The target is a LysR family transcriptional regulator from Pseudomonadota, possibly just one domain of it.

Target sequence: MLKLSLDALQILDAIDRRGSFAAAGKALHKVPSTISYTVAKLEEDLGVQLFDRVGPRAEMTPAGRALLDEGRHLLRAARELELRVRRVASGWEAELTLAVDSMFPTWLLGADIRAFRDVAAQTRLRLIGEALSGTWEALLDRRADLLVGAAGEGPSGGGYVVEPLGSVEFVFAIAPGHPLAAMPGVLRREQLVEHCAIAVSDSARRLLPRTVGLLMGQETLSVPDMASKLRLQREGIGFGFLPAPCARAAVERGELVIREVEEHKPEETFWLAWRTGEEGAALRWWRERLRMPGTLEAWWSAMR

Starting minibinder: SEIEREFREELREVAEEHDVDPRFLRRVGDIYLDILLEDPEFREENEDWIREFQREFLEELREEIRRRRRR

Modelled complex:
Amino acid sequence: MLKLSLDALQILDAIDRRGSFAAAGKALHKVPSTISYTVAKLEEDLGVQLFDRVGPRAEMTPAGRALLDEGRHLLRAARELELRVRRVASGWEAELTLAVDSMFPTWLLGADIRAFRDVAAQTRLRLIGEALSGTWEALLDRRADLLVGAAGEGPSGGGYVVEPLGSVEFVFAIAPGHPLAAMPGVLRREQLVEHCAIAVSDSARRLLPRTVGLLMGQETLSVPDMASKLRLQREGIGFGFLPAPCARAAVERGELVIREVEEHKPEETFWLAWRTGEEGAALRWWRERLRMPGTLEAWWSAMR
Amino acid sequence: SEIEREFREELREVAEEHDVDPRFLRRVGDIYLDILLEDPEFREENEDWIREFQREFLEELREEIRRRRRR
Repeated sequence: MLKLSLDALQILDAIDRRGSFAAAGKALHKVPSTISYTVAKLEEDLGVQLFDRVGPRAEMTPAGRALLDEGRHLLRAARELELRVRRVASGWEAELTLAVDSMFPTWLLGADIRAFRDVAAQTRLRLIGEALSGTWEALLDRRADLLVGAAGEGPSGGGYVVEPLGSVEFVFAIAPGHPLAAMPGVLRREQLVEHCAIAVSDSARRLLPRTVGLLMGQETLSVPDMASKLRLQREGIGFGFLPAPCARAAVERGELVIREVEEHKPEETFWLAWRTGEEGAALRWWRERLRMPGTLEAWWSAMR
Repeated sequence: SEIEREFREELREVAEEHDVDPRFLRRVGDIYLDILLEDPEFREENEDWIREFQREFLEELREEIRRRRRR
């Protein structure tokens, strides 16, 4: 017969995270008798002590630490089961996490979020920001449910579905006062490597990070998102490839010039992506909303 | 202390009343005392308040024991 309960694991987890029995009780809304009895009962059932009083406060024993560290995996699995059951019963997810690639500021979704809340008041919406390979990684690690604007090809191995959001061409842009702006002819690798490039950092933790738009051996200033890259290029800090619509807008304002370069950056396709078989009503709503014609074009226009 | 000794005596009575291993209830009580000592208000309260809080704990404990046996 199983001696361990999820309730007992939650109590242990709260004691560890909160630093005391009393704090755990307050966090879980449980009275002292429930805390005391539950811990003592688990210790009796397992035949070990999980806490010792070594000083002014009780401390977790090595057995208690081992139980909690592995038990956290069980708590996560139980929460995932509850979410799946609720989705089966209602059709709507309890929570939906969007990972928005750093190409796109999250404020672009403001009107969509407002529309979503009109029809899905019971779904908790979360947005997180990721970049390049890190965006795909968030999906595979289950930190996100839907990727918005994931770039390039996803990792091999399957387990997810993609739909195209659209494509954009890139152009090489620098500030008018930059030394390379006045140089004649096509800019060559040899000229570019002598100056600083600005690149968006890949947020990947396990997958191989991408180095988009960089030359080997080049001095690079890493930034977290495309908005930062665009701003710093306009200020003359460095150069690099930008989405053509954004660069053209800055050229019209006199803030950038577009230059021809020997080594071009290819067109990039951006995707919506989600795990196979994990579509609830909220995910479907977002897919259908974001796939409406003209969405990507409107985003480029708003990023100006 | 006298309050602690009285509390442990009452725990023995609860164990006898419900036919529960007194060593088990001793451990429940030890964890409870850790909770009590962690609250600065409890340490600074007068004896009457402490006795009332312990009385409430013992009643909660009796109820918890009964609930667990019905499962």

All structures and outcomes here are model predictions, so experiments might show something different.

Probably, F24Q leaves the binder holding the target less tightly than the starting design does. The swap replaces an aromatic ring in the binder's second helix with a polar amide. Neither version settles into a reliable pose, so no contact can explain the decline. The starting design remains the incumbent.

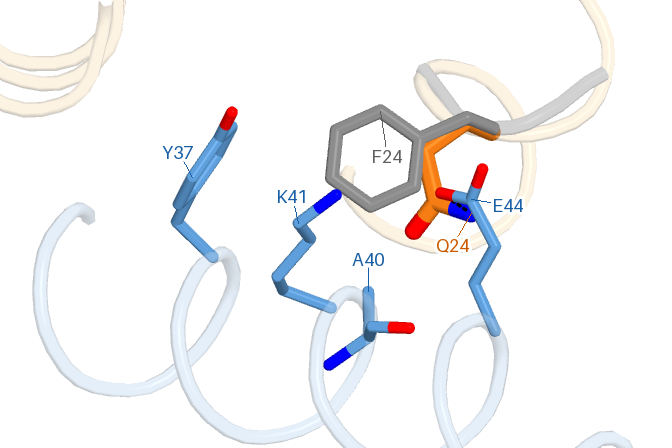
F24Q is shown near target Tyr37, Ala40, Lys41 and Glu44, with the old side chain gray, the new one orange and target residues blue. Only one of the repeated predictions is pictured each time, with dashes for its possible hydrogen bonds; the text counts only contacts that most of the models share.

If L37E is tested, it is expected to come out ahead of the incumbent. A credible pose now emerges, in which the binder's Glu37, also in the second helix, forms a salt bridge with target Arg53. Leucine cannot pair with that positive charge, so the new acid plausibly helps fix the binder's position. This variant becomes the incumbent.

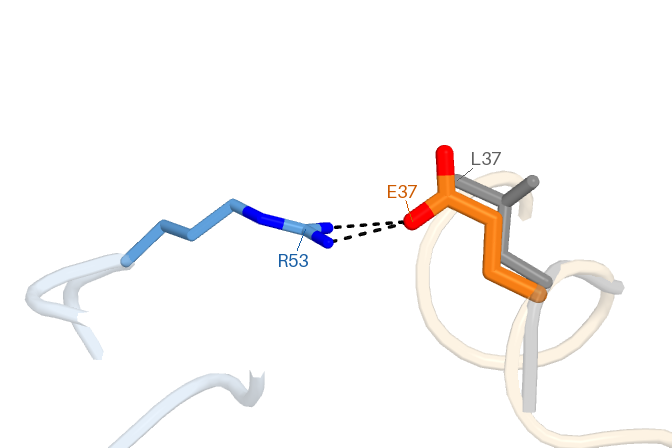
L37E is shown with target Arg53.

When you put I35M into the binder, predicted affinity roughly holds. The binder's Ile35 rests against target Phe21, Ala22, Pro32 and Ile35. Methionine keeps this largely nonpolar patch except for Ala22, while the backbone of binder Tyr32 loses a hydrogen bond to target Ser36. The longer, more flexible side chain seems to offer no advantage, and the incumbent stays.

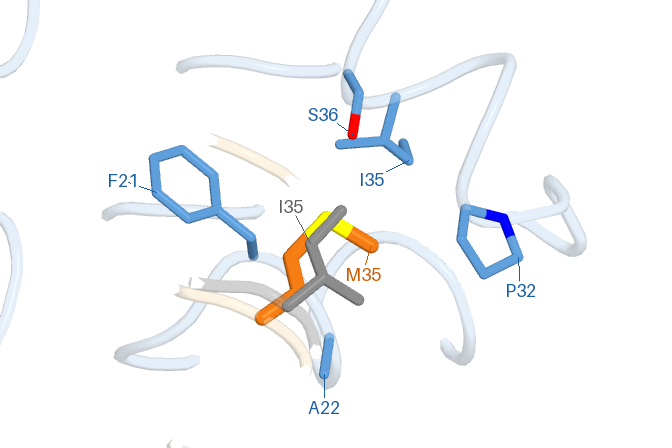
I35M is shown with target Phe21, Ala22, Pro32, Ile35 and Ser36.

In silico, V14I/F24L/D34I improves greatly on the incumbent's affinity. Binder position 14, in the first helix, makes no lasting target contact either way. Leu24 covers the same target residues as Phe24: Tyr37, Ala40, Lys41 and Glu44. Asp34 touches target Phe21 and forms a salt bridge with Arg53, whereas Ile34 lies against target Arg53 and Ala58. Elsewhere, binder Phe53 reaches target Pro32, although binder Val28 loses target Ala40, binder Ile35 loses target Ala22, and the Tyr32 backbone bond disappears.

Arginine has a hydrocarbon stem as well as a charged tip, so isoleucine may suit the stem while Glu37 pairs with the charge. No swap is isolated, however, so none can take the credit. All three carry forward in the new incumbent.

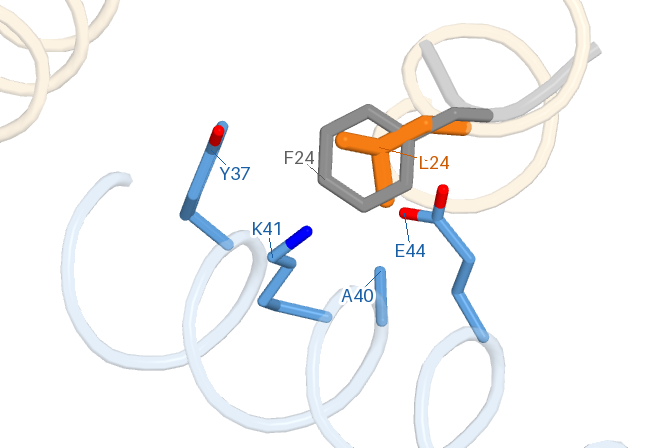
F24L is shown with target Tyr37, Ala40, Lys41 and Glu44.

Next comes Y32L/I35M/R68I, and predicted affinity worsens sharply. Binder Tyr32 only grazes target Ser36, and leucine only grazes Ser36 and Pro32. Met35 keeps target Phe21 and Pro32 and adds the target's Ile35. In the binder's fourth helix, Ile68 still meets target Tyr37 but cannot make arginine's hydrogen bond to target Thr38. That loss may contribute, though this variant cannot apportion the blame. The incumbent stays.

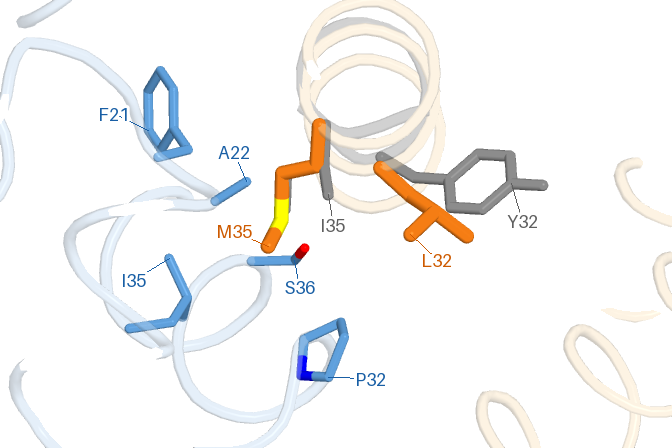
I35M and Y32L are shown with target Phe21, Ala22, Pro32, Ile35 and Ser36.

On the current incumbent, I35M alone probably loosens binding. Methionine again adds the target's Ile35 to its contacts with Phe21 and Pro32, but binder Phe53 loses its hold on target Pro32. The previous incumbent lacks that Phe53 contact, which may be why the same swap is neutral there. A swap's effect can depend on its surroundings, and here isoleucine is kept.

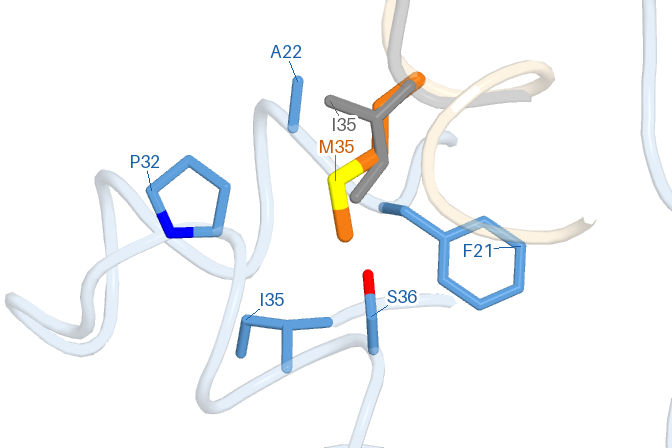
I35M is shown with target Phe21, Ala22, Pro32, Ile35 and Ser36.

If V28I/Y32L/R43P is tested, it should fall far behind the incumbent. No reliable pose remains to inspect. Binder Val28 ordinarily sits against target Ser36 and Tyr37, where a larger residue might crowd the fit. Binder Arg43 has no persistent target contact, but proline could disturb the third helix, where it sits. Either effect could add to that of replacing Tyr32, and the variant is dropped.

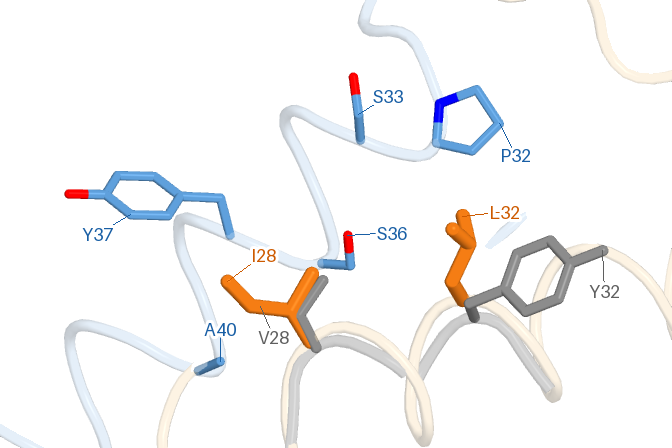
V28I and Y32L are shown with target Pro32, Ser33, Ser36, Tyr37 and Ala40.

When you put Y32L into the binder by itself, predicted affinity falls steeply. The contacts do not explain this: tyrosine just brushes target Ser36, and leucine brushes Ser36 and Pro32. Perhaps the ring supports the binder's own fold. This swap could also account for much of the decline in both earlier combinations containing it, so they say little about its companions. Tyr32 stays.

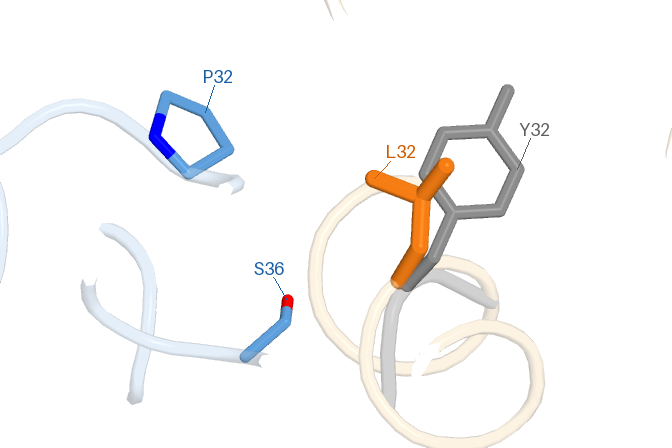
Y32L is shown with target Pro32 and Ser36.

In silico, the L25M variant's affinity is on par with the incumbent's. Binder Leu25 leans on target Tyr37, whereas methionine finds no stable partner on the target. Meanwhile, binder Val28 trades its packing against target Ser36 for a hydrogen bond from its own backbone to that residue. The Leu25 contact thus looks dispensable, but with nothing gained, the incumbent stands.

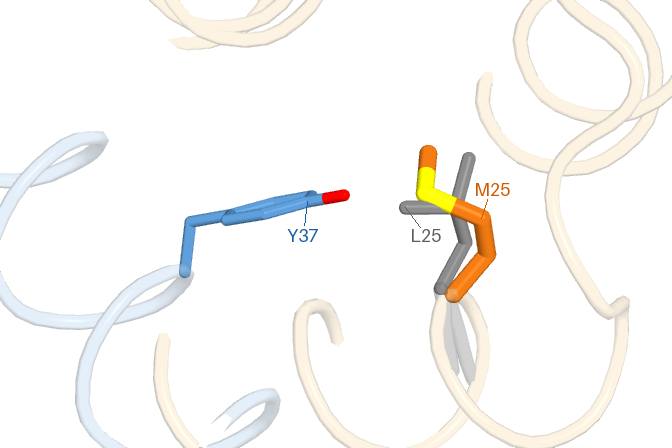
L25M is shown with target Tyr37.

With E37Y/E38Q/F53M, predicted affinity is about maintained. The binder's new Tyr37 lies against target Arg53 in place of the salt bridge, a reasonable pairing of aromatic ring and cation. Binder Glu38 hydrogen-bonds to the backbone of target Ala22, while Gln38 instead bonds to the backbone of target Pro56 and rests on that residue. Met53 gives up Phe53's contact with target Pro32.

Elsewhere, binder Val28, Tyr32 and Ile34 gain packing against target Ala40, Pro32 and Arg57, respectively, and binder Ile65 loses target Tyr37. These gains and losses may cancel, suggesting that the salt bridge is replaceable in this setting. The incumbent is retained.

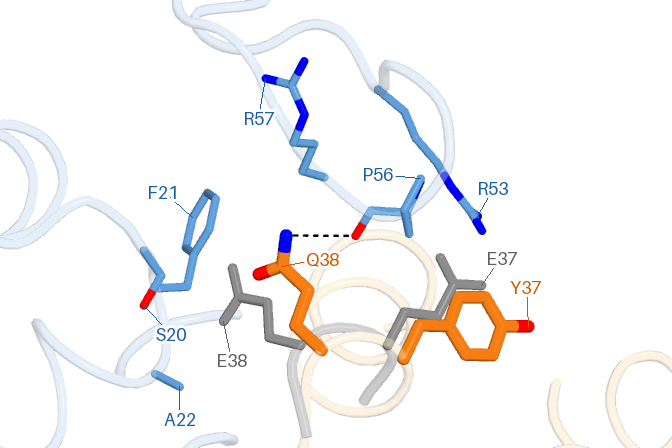
E38Q and E37Y are shown with target Ser20, Phe21, Ala22, Arg53, Pro56 and Arg57.

Probably, V28W/E60T/I65M leaves the binder gripping the target far less tightly. In the incumbent, Val28 touches target Ser36 and Tyr37, Glu60 touches target Val31, and Ile65 touches target Tyr37. The variant has no dependable pose. Tryptophan may be too bulky for valine's place against the target helix, but the other swaps could also be responsible. None is kept.

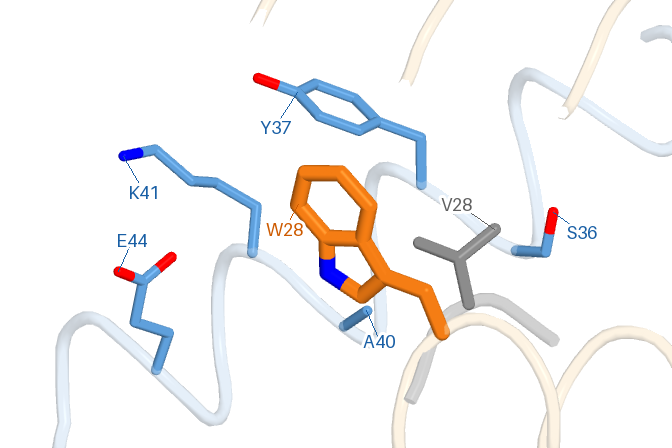
V28W is shown with target Ser36, Tyr37, Ala40, Lys41 and Glu44.

If I34L/E38Q/F57L is tested, it is expected to trail the incumbent by a wide margin. Again the pose becomes uncertain. At stake are binder Ile34's contacts with target Arg53 and Ala58, Glu38's bond to target Ala22, and Phe57's coverage of target Pro32, Ser33 and Ser36. Since E38Q is tolerated in an earlier combination, suspicion leans toward the reshaped side chain at 34 or the lost ring at 57. The incumbent stays.

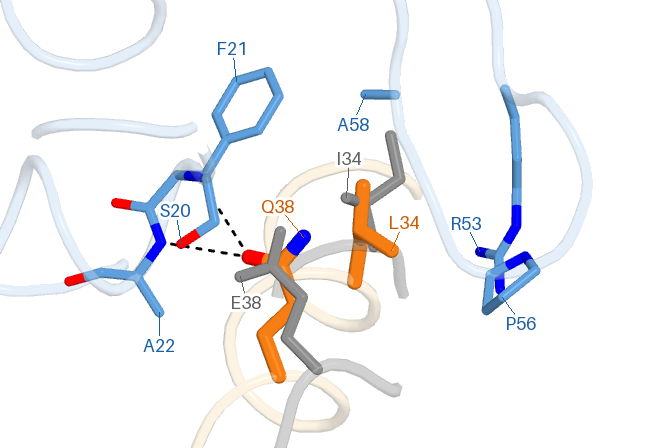
E38Q and I34L are shown with target Ser20, Phe21, Ala22, Arg53, Pro56 and Ala58.

When you put D21G/I34L/E64R into the binder, modelled affinity drops heavily. Gly21 removes a like-charge pairing between binder Asp21 and target Glu44, though glycine may also loosen its loop. Arg64 preserves Glu64's hydrogen bond to target Thr34 and its packing against Thr34 and Tyr37. Leu34 leaves target Arg53 and Ala58 for Phe21.

Binder Ile35 gains the target's Ile35, but binder Phe53 loses target Pro32, Ile65 loses target Tyr37, and Arg68 loses its bond to target Thr38. Both variants carrying I34L fare badly, hinting that isoleucine's branching matters, although the swap is never tried alone. The incumbent remains.

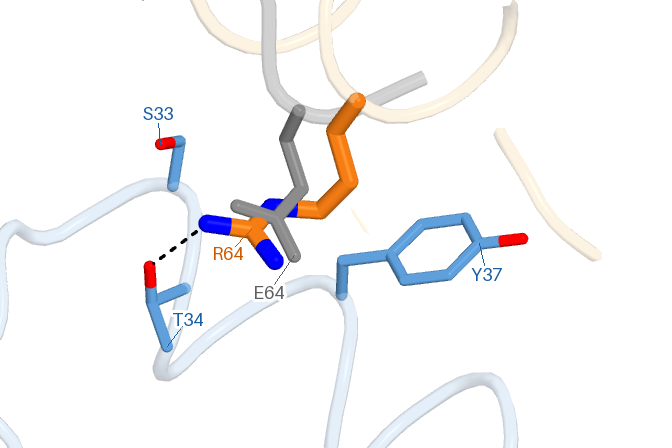
E64R is shown with target Ser33, Thr34 and Tyr37.

In silico, the affinity of I35E/F57Y/I65L declines markedly relative to the incumbent. Binder Glu35 still touches target Phe21 and Pro32, Tyr57 keeps target Pro32 and Ser33 while hydrogen-bonding to Ser36, and Leu65 still meets target Tyr37. Binder Arg27 gains target Gln49, and Val28 loses target Ser36. With contacts so similar, one plausible cause is the cost of burying Glu35's charge against a nonpolar patch, though it is not isolated. The variant is set aside.

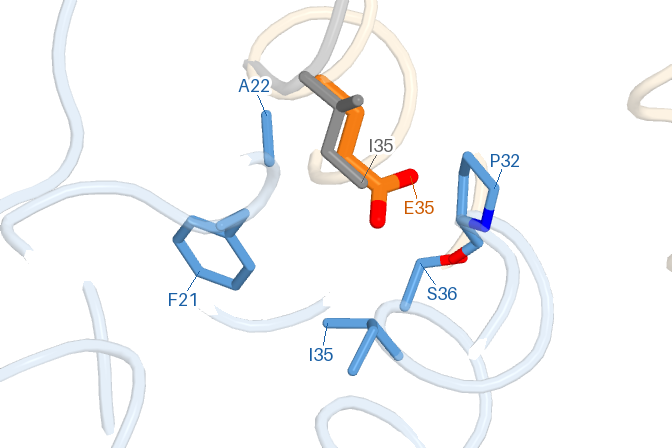
I35E is shown with target Phe21, Ala22, Pro32, Ile35 and Ser36.

The best design overall is the V14I/F24L/D34I/L37E variant, which has a confidently modelled interface and is predicted to bind far better than the start.

Final sequence: SEIEREFREELREIAEEHDVDPRLLRRVGDIYLIILEEDPEFREENEDWIREFQREFLEELREEIRRRRRR

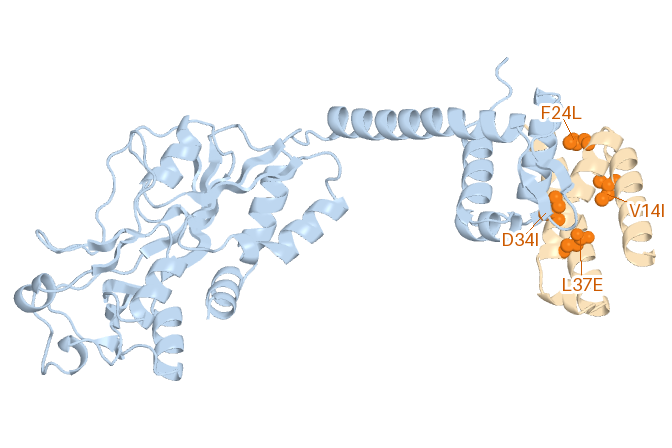
The whole final complex is shown with the target pale blue, the binder pale orange and the side chains that differ from the start as orange spheres.

The predictions favor a largely nonpolar face on the binder's second and fourth helices. Binder Leu24, Val28, Leu61 and Ile65 gather around target Tyr37, while Ile35, Phe53 and Phe57 cover target Pro32. Binder Ile31, never varied, spans target Phe21, Ser36, Val39 and Ala40. Target Arg53 appears to suit isoleucine at binder position 34, with glutamate, or possibly tyrosine, at 37.

Polar side chains complete the modelled interface. Binder Arg27 pairs with target Glu43 and bonds to the backbone of target Phe51. Binder Glu38, Glu64 and Arg68 hydrogen-bond to the target's Ala22 backbone, Thr34 and Thr38, respectively.

The predictions argue most clearly for keeping binder Tyr32, despite its faint target contact, and for isoleucine over methionine at 35. Glutamine at 24 is also disfavored, at least in the starting design. More tentatively, since the evidence comes only from combined swaps, they advise against extra bulk at 28, leucine at 34 or 57, a charge at 35 and proline at 43.